Side-chain choices for a nanobody against a rubredoxin-like domain

A phenylalanine hangs from the very end of the target chain, and in the model several nanobody side chains gather around it. The target is a rubrerythrin rubredoxin-like domain-containing protein, possibly just one domain of it. Every structure and binding outcome here is a computational estimate, and none has been measured.

Target sequence: MNYWICSECNYVLEAETPPEVCPSCHGKCLFTNVTCYIPECGGPDHLDQRLVAQRVKESKEGIKQSF

Starting nanobody: QVQLQESGGGLVQAGGSLRLSCAASGRTSSINVMGWYRQAPGKEREFVATIISSGRPWYADSVKGRFTISRDNAKNTVYLQMNSLKPEDTAVYYCAAHVHGEYDGGGLIYYNKIYWGQGTQVTVSS

Modelled complex:
Amino acid sequence: MNYWICSECNYVLEAETPPEVCPSCHGKCLFTNVTCYIPECGGPDHLDQRLVAQRVKESKEGIKQSF
Amino acid sequence: QVQLQESGGGLVQAGGSLRLSCAASGRTSSINVMGWYRQAPGKEREFVATIISSGRPWYADSVKGRFTISRDNAKNTVYLQMNSLKPEDTAVYYCAAHVHGEYDGGGLIYYNKIYWGQGTQVTVSS
């Protein structure tokens, strides 16, 4: 199982492969793998919070507004 | 915590129009997606339309070209303009707000949370 983050709305889901359509925004989003592969974040049964934080930071630097 | 208040439902004849409103209050800056879902008697709740904070919308195929989702950021309100209504559009319409985690300096506390309104009935008579 892997963890994926939606490029449009930052929804995170667990699946073997990413869905074509995001369950939150219902867009055909790009999904990025944010699975933990190292012991420091708890291993592959967990998401890597550092990768998620980097994605969120990058989306805010792209001048996305909160609602 | 986010609170949602829906309004604008009612009875309308086929071919008519209605405009639904959903006012959000509370921690509205944390909302990533707002949208509308509907549930007819004996059916599962289905997606109708969403809008993200950048203003980009998505629609179910069954409503494309007839329904328009929009937002007013000053009022923290999302609208669903429903035109060319059909009896098949009869349902309870629910507003939803999706909150996903935010980066806040020292670290990200990730979560997925969905807040729901209580629903507003839309009835389209033939």

Residues are numbered sequentially along each chain, without antibody conventions. That phenylalanine is the target's F67, surrounded by binder residues from CDR1, CDR2 and the framework. The site also includes target loops bearing E8, C9 and S24 through G27, a strand running from N10 to V12, and a helix carrying Q49, V52, A53 and V56. Each design is made from, and compared with, the best one so far, called the parent.

1. Does G101F, in CDR3, raise, lower or preserve predicted binding? Result: It raises it. Glycine only grazes the target's V56, whereas phenylalanine reaches N10 and V12 on the target's strand and V52 and V56 on its helix. The ring probably fills a largely nonpolar space between the two. The binder's L108 also shifts from target V52 and A53 to V56. This design becomes the parent.

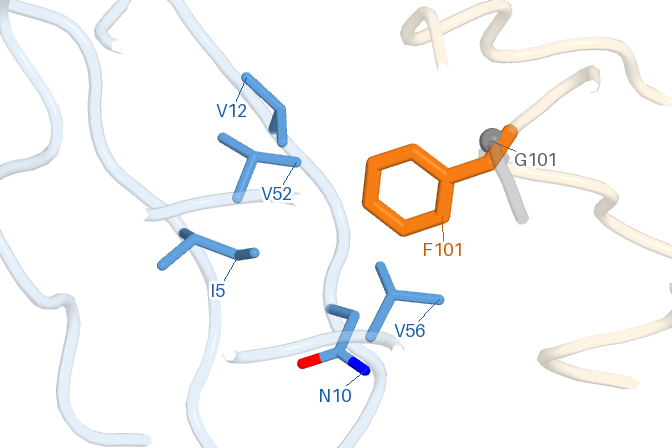
G101F is shown near target I5, N10, V12, V52 and V56, with the old side chain gray, the new one orange and target residues blue. Each close-up shows one of several predicted models, with close polar atoms joined by dashes; the text follows the consensus of the predictions, so the two can differ.

2. Should we expect V33L in CDR1 and N112G in CDR3 to leave binding intact, or change it? Result: Expect a change, much for the worse. In the parent, V33 rests against target C9 and C25, while N112 lies against target Y11 and hydrogen-bonds to the backbone of V12. The variant cannot be placed reliably on the target. Crowding by leucine, loss of the asparagine's bond, or both could be responsible. The parent stays.

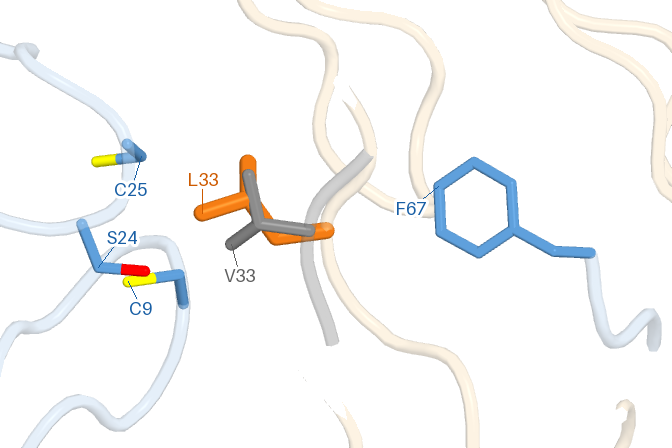
V33L is shown near target C9, S24, C25 and F67, with the variant laid onto the parent's pose.

3. Does predicted binding get worse or better with L108N, in CDR3? Result: Worse, most likely. Leucine touches target V56, and its backbone hydrogen-bonds to target Q49. Asparagine keeps no consistent contact, and the binder's Y110 leaves target V12 and L47, although its neighbor Y111 picks up L47. A polar amide seems a poor substitute for leucine against this nonpolar part of the helix. The edit is dropped.

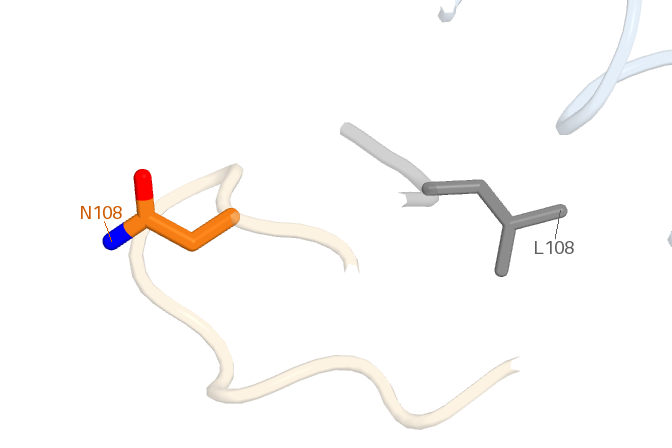
L108N is shown with the parent laid onto the new pose and no target residue close enough to draw.

4. Assume I52L is introduced in CDR2. Is binding predicted to drop? Result: No, it is predicted to stay about level. Both side chains lie against target E8, though the binder's R56 stops nestling against that glutamate. The isomers have the same size and nonpolar character, which may be all this contact asks for. The parent keeps isoleucine.

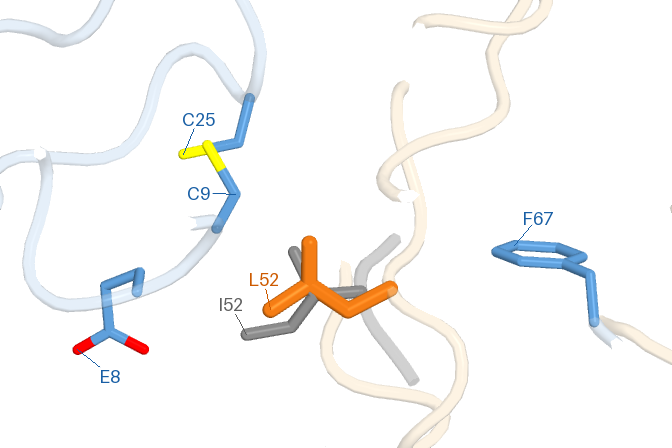
I52L is shown with target E8, C9, C25 and F67.

5. Where does G107S, in CDR3, belong: predicted stronger binder, weaker binder, or no change? Result: No appreciable change. Glycine only brushes target Q49, and serine finds no lasting partner. The binder's L108 gains contact with target A53, to no evident benefit. Position 107 appears to contribute little directly, and the parent is retained.

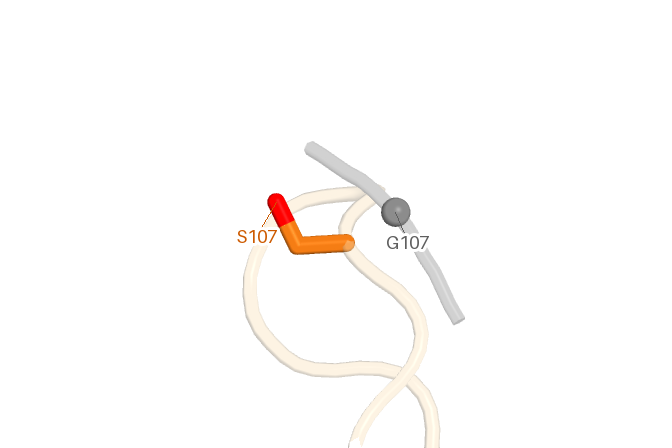
G107S is shown with no target residue near enough to draw.

6. Would T28V, in CDR1, be a gain or a loss for predicted binding? Result: Neither one. Threonine and valine both sit just within reach of target F67. Exchanging a hydroxyl for a methyl group preserves the branched shape, and so marginal a contact probably registers little of the change in polarity. The edit is not kept.

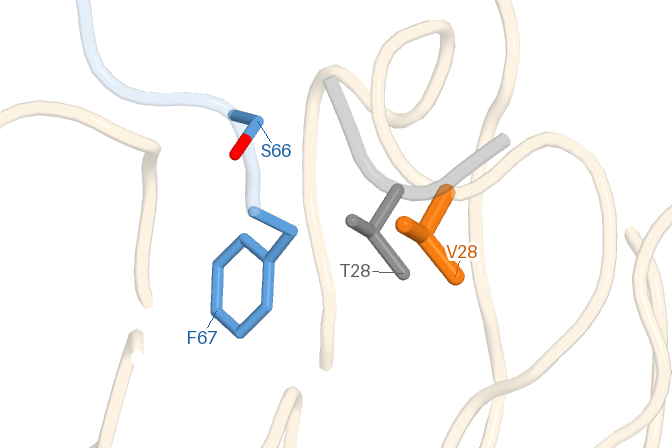
T28V is shown beside target S66 and F67.

7. Do T50I in CDR2 and L108N in CDR3 together raise, lower or preserve predicted binding? Result: They lower it. Isoleucine still touches target C25 but lacks the hydroxyl that bonds to its backbone, and N108 again gives up target Q49 and V56. The binder's V33 leaves target C9 and C25, and its Y37 loses a hydrogen bond to target H26, while binder N32, I52 and R56 gain contacts at those cysteines. Since L108N is unfavorable alone, we cannot assign T50I a share of the loss. The parent stands.

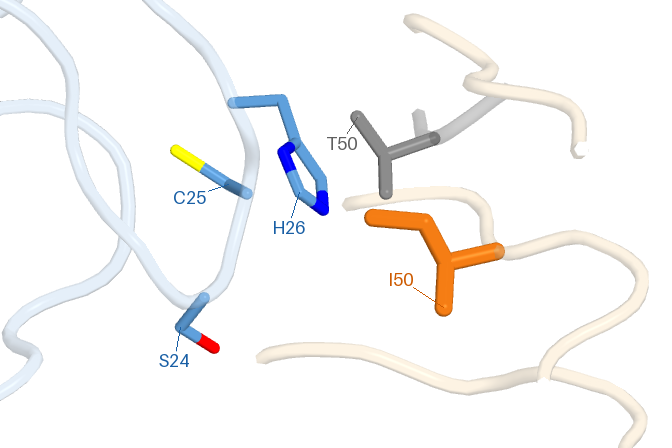
T50I is shown with target S24, C25 and H26.

8. Should we expect S53V in CDR2 and H98K in CDR3 to leave binding intact, or change it? Result: Expect a change for the better. Where serine touches target F67, valine reaches I63 and Q65 as well. Lysine stays against target S24, as histidine does, with its hydrogen bond now going to the backbone. The binder's H100 adds a bond to the backbone of target Y11, and its L108 moves from target V56 to V52. Fuller nonpolar cover of the target's tail may help, but neither edit can be credited separately. Both pass into the new parent.

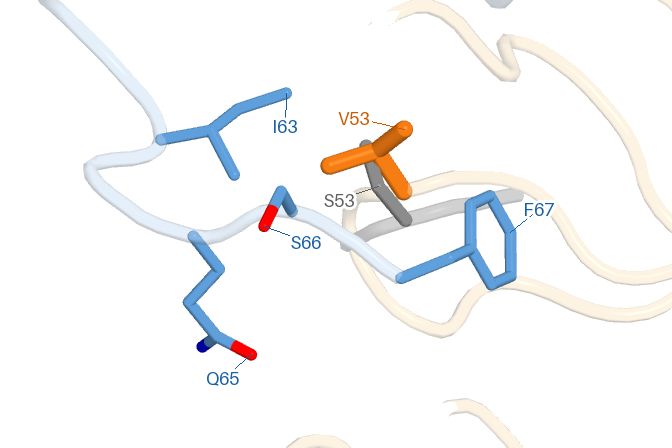
S53V is shown with target I63, Q65, S66 and F67.

9. Is binding expected to get worse or better with I52T, in CDR2? Result: Worse, most likely. Threonine keeps the contact with target E8, while the binder's W58 slips off target E8 and C25 and meets K28. Given that leucine is tolerated, a reasonable inference is that position 52 prefers more nonpolar bulk than threonine offers. The parent is unchanged.

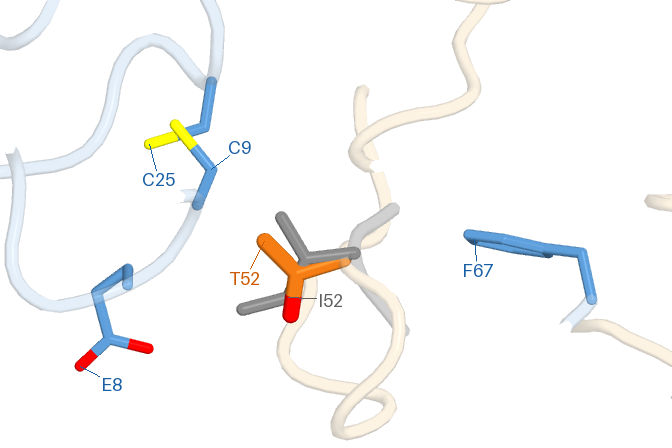
I52T is shown with target E8, C9, C25 and F67.

10. Suppose V33Y is introduced in CDR1. Is binding predicted to drop? Result: Yes, it is predicted to drop sharply. Valine fits against target C9 and C25, whereas the tyrosine variant yields no trustworthy arrangement of the complex, so we have no new contacts to read. The space beside the cysteines is probably too tight for an aromatic ring. That would also fit design 2, though leucine is not isolated there. Valine stays.

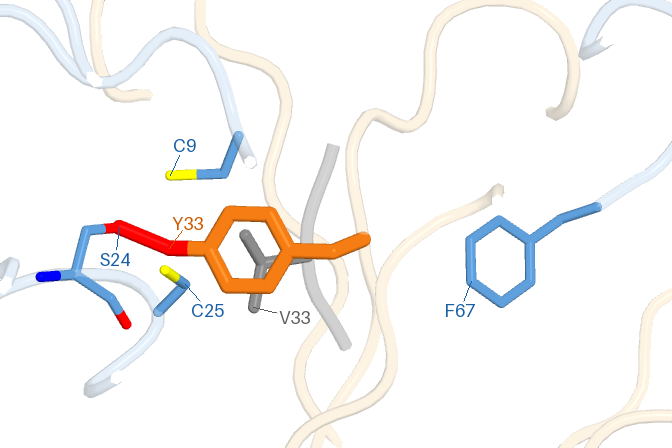
V33Y is shown with target C9, S24, C25 and F67.

11. Which bin takes Y103N, in CDR3: predicted stronger binder, weaker binder, or no change? Result: Essentially no change. Tyrosine leans on target A53, and asparagine has no persistent contact. The binder's L108 meanwhile trades target V52 for V56. The ring's contact appears dispensable, a reminder that a side chain can touch the target and still add little. The parent carries on unedited.

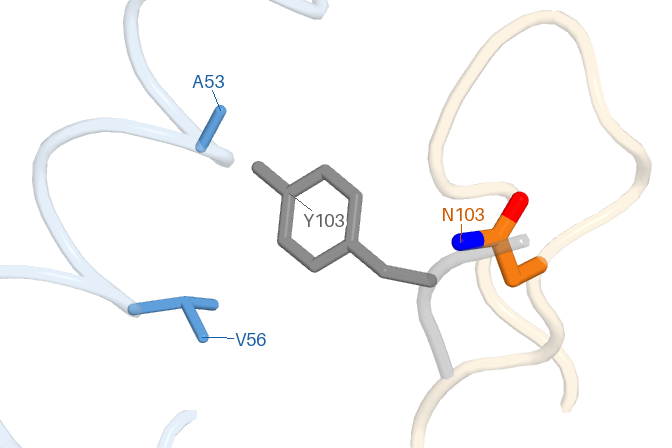
Y103N is shown near target A53 and V56.

12. Would V33Y in CDR1 with T50W in CDR2 be a gain or a loss for predicted binding? Result: A large loss. The parent's V33 and T50 both touch target C25, with valine also meeting C9 and threonine bonding to the C25 backbone. With two bulky rings there, no dependable placement emerges. Crowding is plausible, but V33Y alone already causes a large predicted drop, so we learn little about tryptophan. Neither edit is kept.

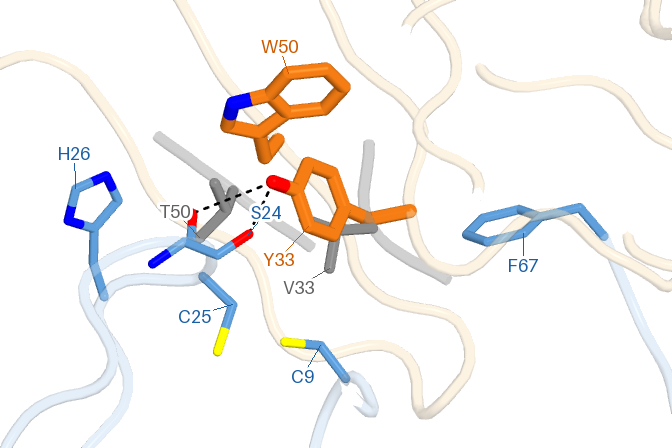
V33Y and T50W are shown with target C9, S24, C25, H26 and F67.

13. Do S29D in CDR1 and I52R in CDR2 raise, lower or preserve predicted binding? Result: They lower it greatly. Position 29 only skims target S66 with either side chain. Arginine keeps isoleucine's contact with target E8, adds a salt bridge and a hydrogen bond to its backbone, and reaches C9. However, the binder's R56 no longer lies snugly against E8, and its W58 leaves target E8 and C25. A long, charged side chain may unsettle its neighbors, though the aspartate's part cannot be separated. Despite the attractive new bonds, the parent stays.

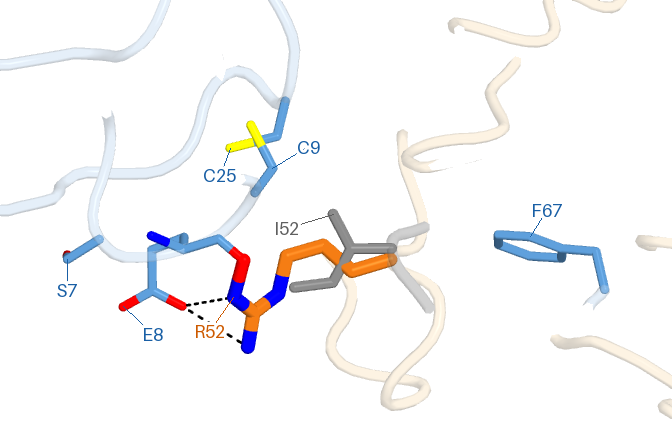
I52R is shown with target S7, E8, C9, C25 and F67.

14. Should we expect Y110V, in CDR3, to leave binding intact, or change it? Result: Expect it to change for the better. Although Y110 meets target V12 and L47 in the starting design, it has no stable contact in this parent. Valine settles against target V12. A compact nonpolar side chain apparently fits this strand more readily than the long phenol does. This design becomes the parent.

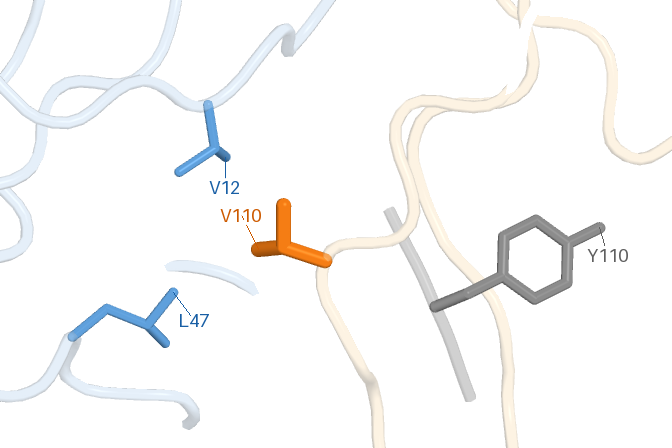
Y110V is shown near target V12 and L47, with the preceding parent laid onto the new pose.

15. Does predicted binding get worse or better with I51T, in CDR2? Result: Most likely neither. Isoleucine makes only glancing contact with target F67 in this parent, and threonine sits more closely against it. The closer approach brings no clear advantage, perhaps because a small polar side chain offers the ring little. The parent keeps I51.

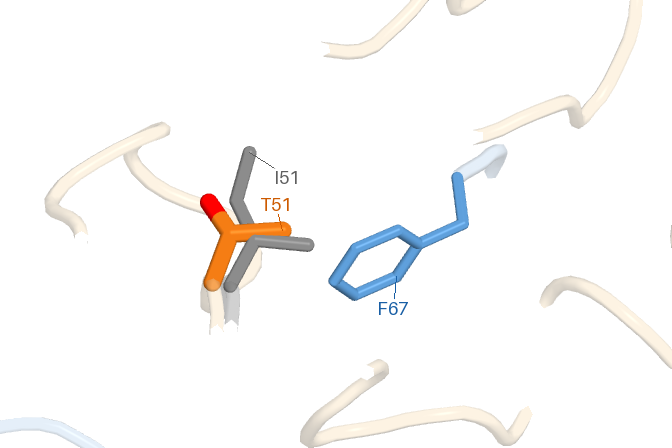
I51T is shown beside target F67.

16. Assume W58S is introduced in CDR2. Is binding predicted to drop? Result: No, it is predicted to hold about level. Tryptophan spreads across target E8, C25, H26 and G27. Serine still touches H26 and hydrogen-bonds to the C25 backbone, while the binder's I52 gains contact with C25. These gains may offset the missing ring. They also caution us against blaming designs 9 and 13 solely on lost W58 contacts. The edit is not carried forward.

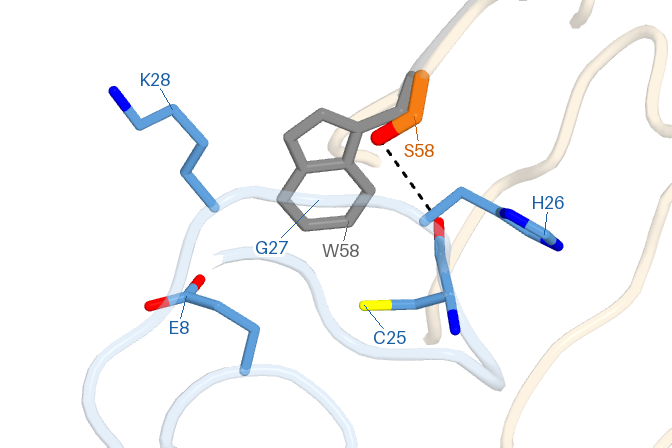
W58S is shown with target E8, C25, H26, G27 and K28.

17. How would you sort M34G, in CDR1: predicted stronger binder, weaker binder, or no change? Result: No real change. Methionine presses against target F67, which glycine hardly reaches. The binder's C22 and A24 now meet that ring, while its V53 leaves F67 and gains target I63. The target's tail seems able to resettle in the model, which may compensate. The parent is retained.

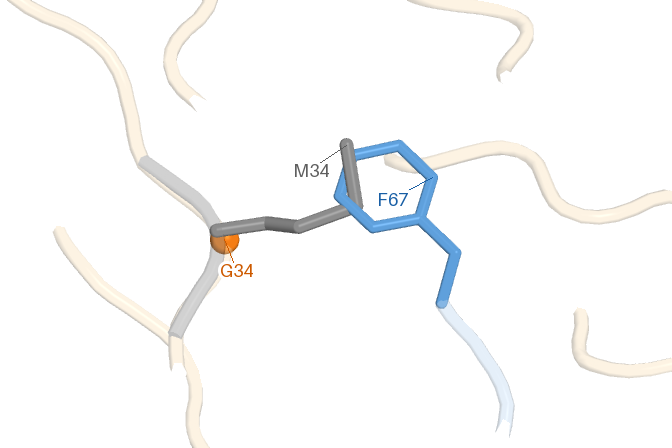
M34G is shown beside target F67.

The best of the series is design 14, carrying S53V, H98K, G101F and Y110V. Its predicted binding is far better than that of the starting nanobody, and its interface is modelled with confidence.

Final sequence: QVQLQESGGGLVQAGGSLRLSCAASGRTSSINVMGWYRQAPGKEREFVATIIVSGRPWYADSVKGRFTISRDNAKNTVYLQMNSLKPEDTAVYYCAAKVHFEYDGGGLIVYNKIYWGQGTQVTVSS

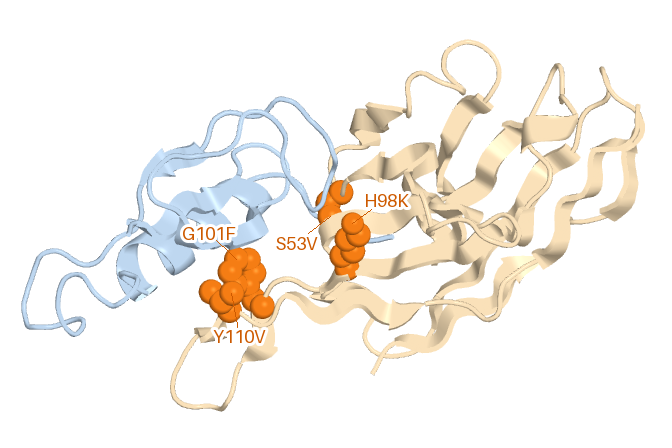
The whole final complex is shown with the target pale blue, the binder pale orange and the side chains that differ from the start as orange spheres.

So what does this target want from a binder? Along its strand and helix, the predictions favor nonpolar CDR3 side chains: an aromatic ring at 101 spanning target V12, V52 and V56, leucine at 108 against the helix, and compact valine at 110 against V12. They favor binder V53 at the target's tail and K98 at target S24 as a pair. Near target E8 and the cysteines, they favor a small valine at binder position 33 and isoleucine or leucine at 52. The best design also keeps hydrogen bonds from binder Y37, T50, H100 and N112 and a salt bridge from R56, although no design isolates their worth.

The predictions argue against bulk at binder position 33, asparagine at 108 and threonine at 52, and, less certainly, arginine at 52. They tolerate the single edits made at 28, 34, 51, 58, 103 and 107, several of them beside the conspicuous target F67. Above all, they favor filling the nonpolar space between strand and helix while leaving the cysteine loops uncrowded.